Side-chain changes in a minibinder against a GCN5-related N-acetyltransferase

Target, a GCN5-related N-acetyltransferase from Desulfovibrionaceae: MSEPEIVPMDIEFGDELAVEDVRTLCALAAETRFFSEEEVLIVEELAWAAITEGEESGYHFLLARPAGDRQAAPVGFACFGQVPCTCGSWDLYWIVVDQAMQGHGLGRRILRESERRVLALGGRKMFLETSSREQYTPTRGFYEACGYRLESRLLDYYDRGEDCHIYTRTLD

Starting binder, 63 residues: MRRRLVERLARNYLRITRMMAGELGEPPSERDMELYRYIMEKAEENPKFKEEFMEILEELKRQ

Folding the sequences together gives this model.
């Protein structure tokens, strides 16, 4: 029986977003096949909102860095925020992992730390959107494996025949 | 170029330049200067950004 080759990596999580991190986060997002140029600009906009406005921006960034080097560039991040006019509903906007870090379980670690921080901020339920398109089947599988459930389907939301899937998890 | 991003950067640029001119009662912080440099570098590297930025900056100055 072959042992899964998951090499634990020392990762430190932080919510401090420095000016130099903005370019790195945009580069990480752009290097995926899932971000359009317009979506990368949204990442840039929200990062600057978080830097310039702090908690008032409503956007929370969680950065994953190699442990022991505060100067190291982030190798992954998440962005999340409270849903306006709700009591404890939070959206997960993105989880992005450096292509070079694929296969190390970093995505799950970022998700769990995001959930922990959301819970500490009074969050009760995490929501995320994804597409019914075939290219997003691994994404849906990832969230399902992390205990998320498909709660709603919005038919033809993105285009004819392309639904929006809303996955959720109640935080304890 | 995404207009809300450009407007945010232009508003911060205007604030920082007014601080540099002594108009707001305190000098810009090191983080302010890092943002200023980021904006200047982005404008140098991206003509589309620069064009839209200057347009919005002029609009903001009229307010």

The target site is helical. It mixes nonpolar residues (V19, V22, L41, I42, W48, A49, I51) with glutamates (E20, E38, E44, E45, E53), R23 and T52. All structures and binding effects here are computed, not measured. Each candidate mutates the current lead, the best binder so far, which at first is the starting design.

1. L5 sits in the binder's first helix. The starting design has no reliably modelled position on the target, so its contacts are unknown. Does L5T weaken or strengthen the association? Prediction: It weakens it. This candidate cannot be placed reliably either, but threonine's smaller nonpolar surface and poorer fit to a helix may contribute.

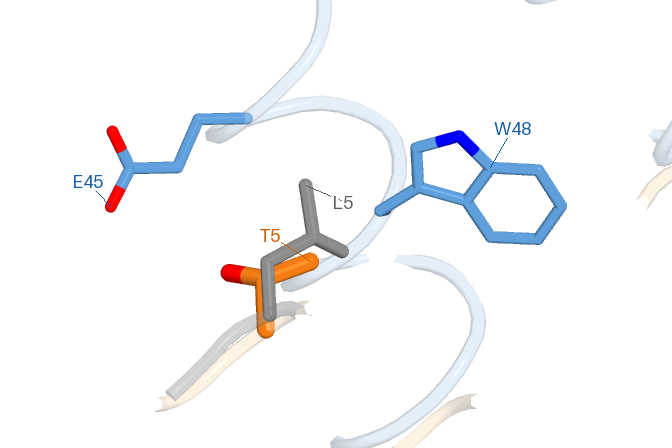
L5T near target E45 and W48, with the old binder laid onto the new pose (old side chain gray, new one orange, target residues blue). Each close-up shows one of several predicted models, with close polar atoms joined by dashes; some don't hold up in repeat predictions, and the text doesn't count them.

2. R2E reverses a charge in the binder's opening loop. True or false: it boosts affinity? Prediction: False; affinity goes down. The pose stays uncertain, though an added acid plausibly suits this glutamate-rich site poorly.

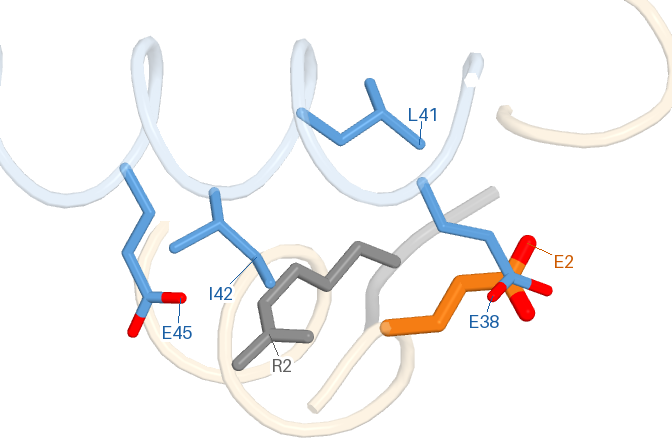
R2E with target E38, L41, I42 and E45.

3. Y38I replaces an aromatic residue in the binder's second helix with a branched aliphatic one. In which direction does affinity shift? Prediction: Downward; it likely drops. No contacts can be assigned, but the ring or its hydroxyl may matter.

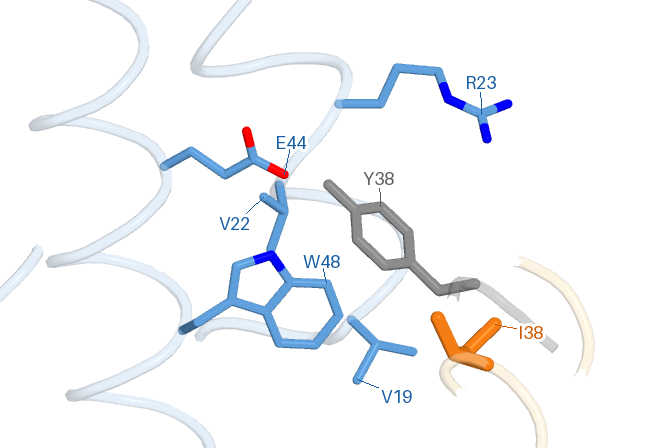
Y38I with target V19, V22, R23, E44 and W48.

4. L5R puts a positive charge in the binder's first helix. What is the impact on binding strength? Prediction: It decreases. Placement is again unresolved. Since threonine also loses, this position seems to prefer a nonpolar side chain.

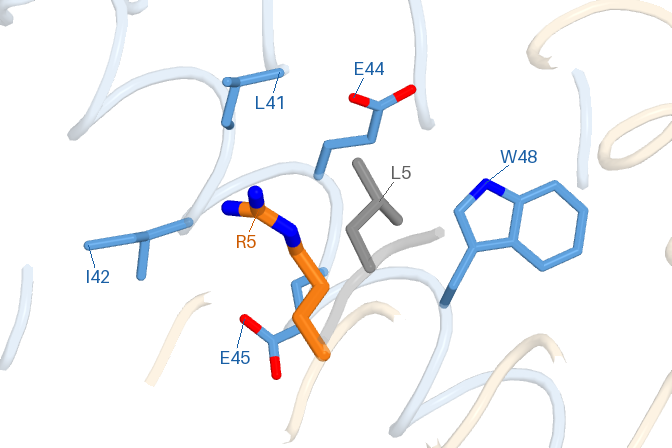
L5R with target L41, E44, E45 and W48.

5. R4H shortens a side chain in the same helix. Is the association weakened or strengthened? Prediction: Weakened. Histidine is mostly uncharged, so lost attraction to the acidic site is a possible cause, with no dependable pose to confirm it.

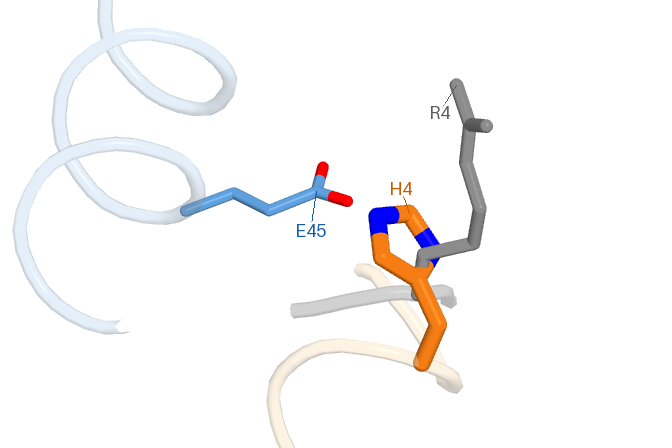
R4H with target E45.

6. R31V removes a charge from the binder's second helix. True or false: affinity rises? Prediction: False; it stays about level. The pose remains unsettled, and the mutation is not kept.

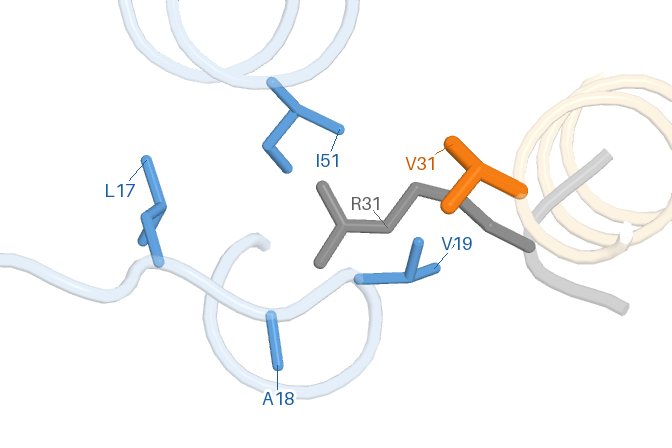
R31V with target L17, A18, V19 and I51.

7. M1Y places a ring at the binder's N-terminus. Which way does affinity move? Prediction: Neither way; it is likely about unchanged. There are no trustworthy contacts to interpret, and the starting design remains the current lead.

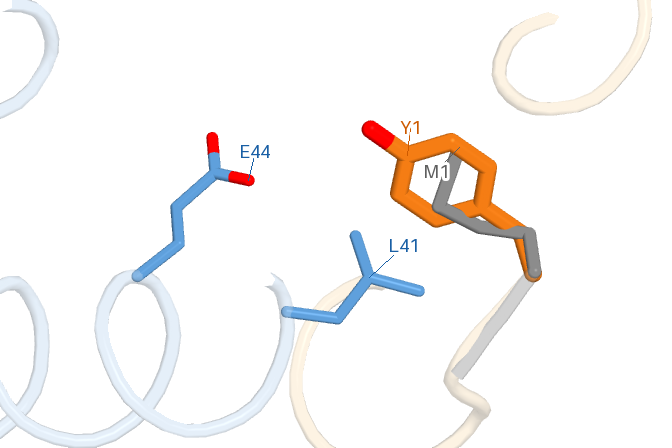
M1Y with target L41 and E44.

8. R8I exchanges a long, charged side chain in the binder's first helix for a compact nonpolar one. How does binding strength respond? Prediction: It increases greatly, and this candidate becomes the current lead. The binder now has a well-defined pose, with I8 against target W48 and A49. Isoleucine probably covers this nonpolar patch without the cost of burying a charge.

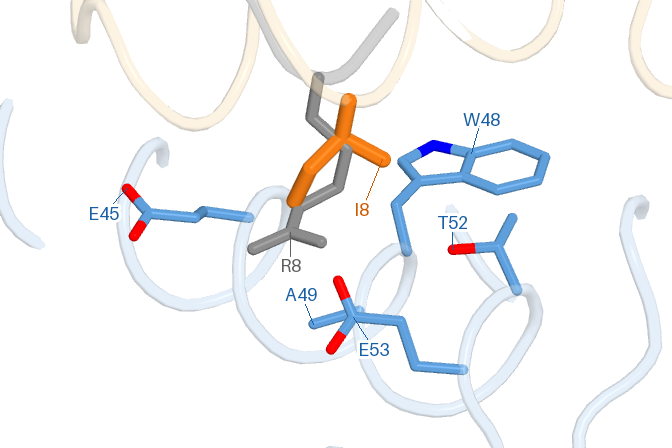
R8I with target E45, W48, A49, T52 and E53.

9. L5R and Y38L come together. In the current lead, L5 rests against target E44 and E45, while Y38 contacts target V19, V22, R23 and W48 and hydrogen-bonds to E44 and W48. Does the pair weaken or strengthen the association? Prediction: It weakens it greatly. The defined pose is lost. Leucine cannot make tyrosine's hydrogen bonds, and L5R was unfavorable earlier, so either or both may be responsible.

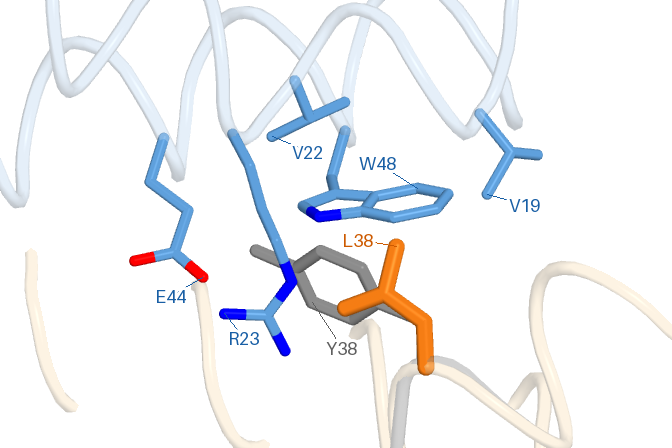
Y38L, with the candidate laid onto the earlier design's pose, near target V19, V22, R23, E44 and W48.

10. K42Q neutralizes a lysine in the binder's second helix that forms a salt bridge with target E44. True or false: this boosts affinity? Prediction: False; affinity falls sharply. The binder can no longer be placed with confidence. Glutamine can hydrogen-bond but cannot pair charges, which suggests that the charge matters.

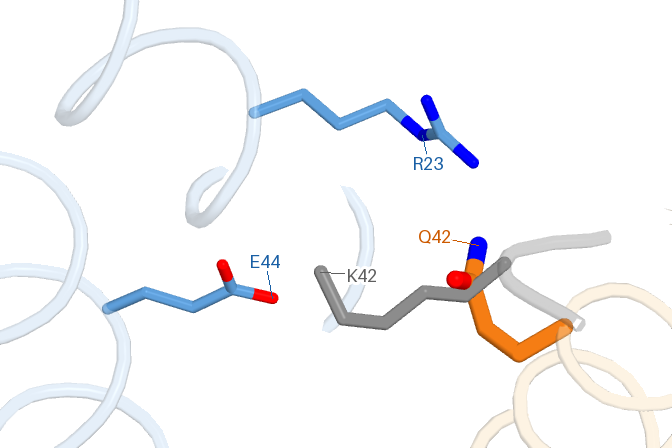
K42Q with target R23 and E44.

11. R31L replaces the binder arginine that hydrogen-bonds to the backbone of target I51. In which direction does affinity shift? Prediction: Downward; it likely drops. L31 lies against target I51 without that bond. The loss may contribute, but valine was tolerated in the starting design, so the explanation is incomplete.

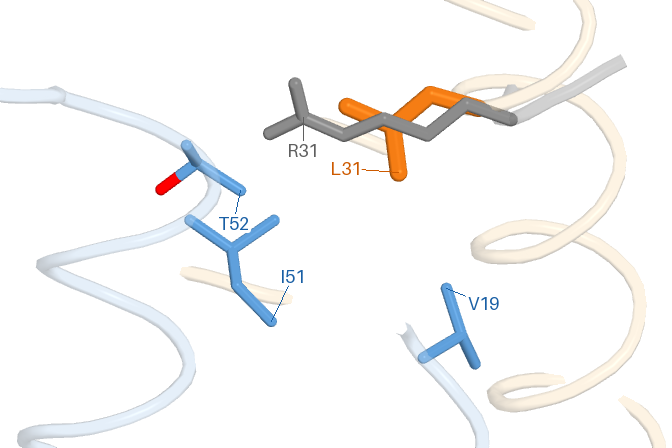
R31L with target V19, I51 and T52.

12. Y38Q puts an amide in place of the binder ring that lies among target V19, V22, R23 and W48. What happens to binding strength? Prediction: It decreases greatly. No clear pose survives. Along with Y38I, this suggests that neither polarity nor aliphatic bulk alone can replace tyrosine's broad ring and hydroxyl.

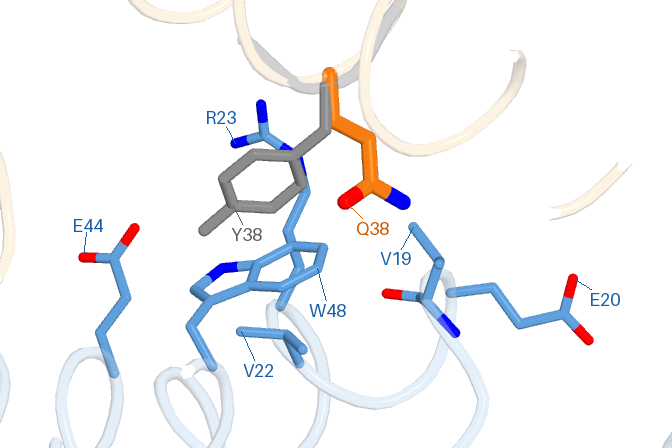
Y38Q, with the candidate laid onto the earlier design's pose, near target V19, V22, R23, E44 and W48.

13. R31K keeps the positive charge but changes the group that bonds to the backbone of target I51. Does it weaken or strengthen the association? Prediction: It does neither appreciably, and the current lead stands. K31 only grazes target L17 and V19, and the salt bridge from binder E45 to target R23 disappears. Neither that bridge nor the backbone bond appears essential here.

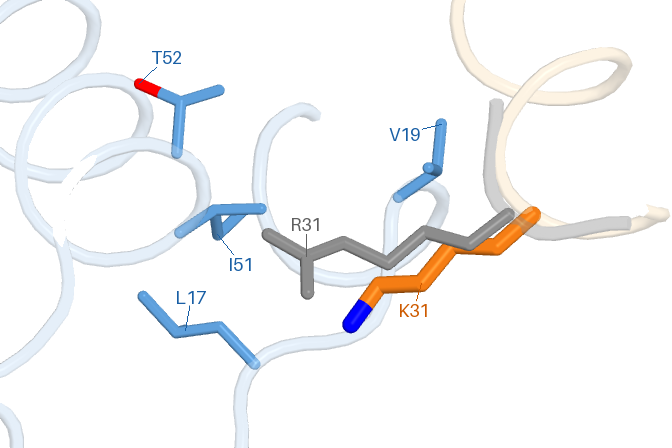
R31K with target L17, V19, I51 and T52.

14. R2V and R4M remove two binder arginines. R2 forms salt bridges with target E38 and E45 and touches L41 and I42. R4 lies against target E45, pairs with E53 and hydrogen-bonds to Y59. True or false: the two mutations raise affinity? Prediction: False; affinity drops steeply. The pose becomes uncertain. Lost charge pairing is a likely cause, though the two effects cannot be separated.

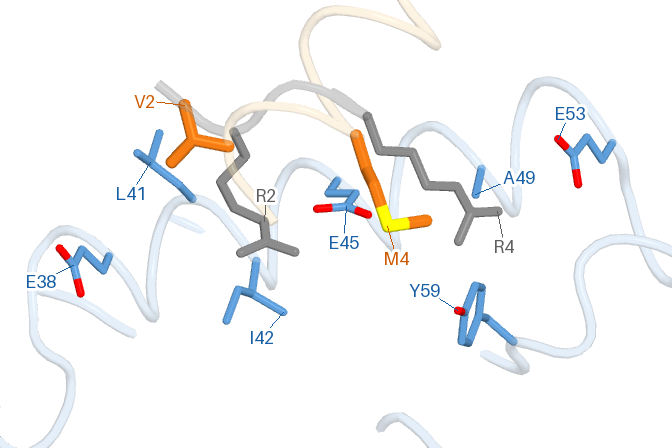
R2V and R4M with target E38, L41, I42, E45, E53 and Y59.

15. E34A trims a glutamate in the binder's second helix that touches target V19 and lies close to target E20. Which way does affinity move? Prediction: Upward; it likely rises, and E34A joins R8I in the current lead. A34 still contacts target V19. The gain probably comes from removing repulsion between two acids, and alanine also suits a helix.

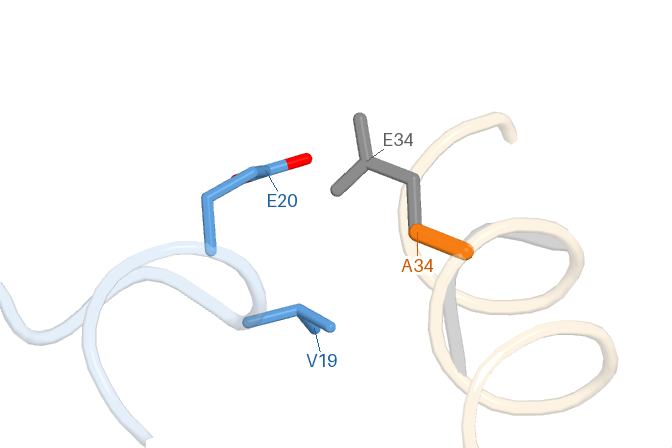
E34A with target V19 and E20.

16. R31K and L35I both alter the binder's second helix. R31 touches target I51 and bonds to its backbone, while L35 rests on target W48. What is their impact on binding strength? Prediction: It increases greatly, and both are kept. K31 makes the backbone bond, I35 stays on target W48, and binder L5 now reaches that ring too. Closer packing around the tryptophan may explain the gain. R31K alone was neutral before E34A, but L35I is never tested alone, so the credit belongs to the pair.

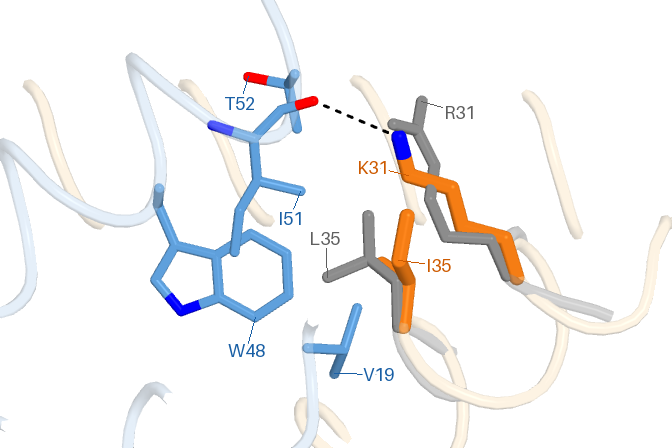
R31K and L35I with target V19, W48, I51 and T52.

The best design overall is candidate 16, which carries R8I, R31K, E34A and L35I. It has a confidently modelled interface and is predicted to bind far better than the starting design.

Its sequence: MRRRLVEILARNYLRITRMMAGELGEPPSEKDMAIYRYIMEKAEENPKFKEEFMEILEELKRQ

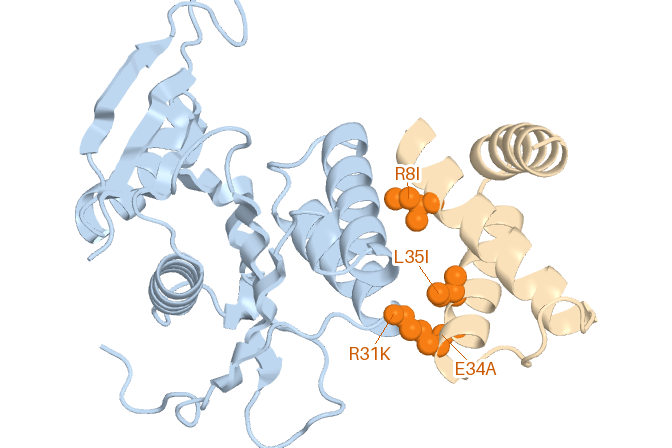
The whole final complex, with the target pale blue, the binder pale orange and side chains that differ from the start as orange spheres.

The predictions favor a binder that surrounds target W48 with nonpolar side chains, here L5, I8, L9 and I35. They also favor tyrosine at binder position 38, where it contacts target V19, V22 and W48 and hydrogen-bonds to E44 and W48.

Around this core, they favor complementary charges. Binder R2 pairs with target E38 and E45, R4 with target E53, and K42 with target E44. Binder E41 and E45 pair with target R23, though neither is tested by mutation. A small neutral residue suits binder position 34. Position 31 accepts lysine or arginine but fares worse with leucine, and position 1 tolerates tyrosine in the starting design.

The changes predicted to be unfavorable, and so best avoided in the binder, are arginine at 8, polar residues at 5, an acid at 34 beside target E20, replacement of Y38, and loss of positive charge at 2, 4 or 42.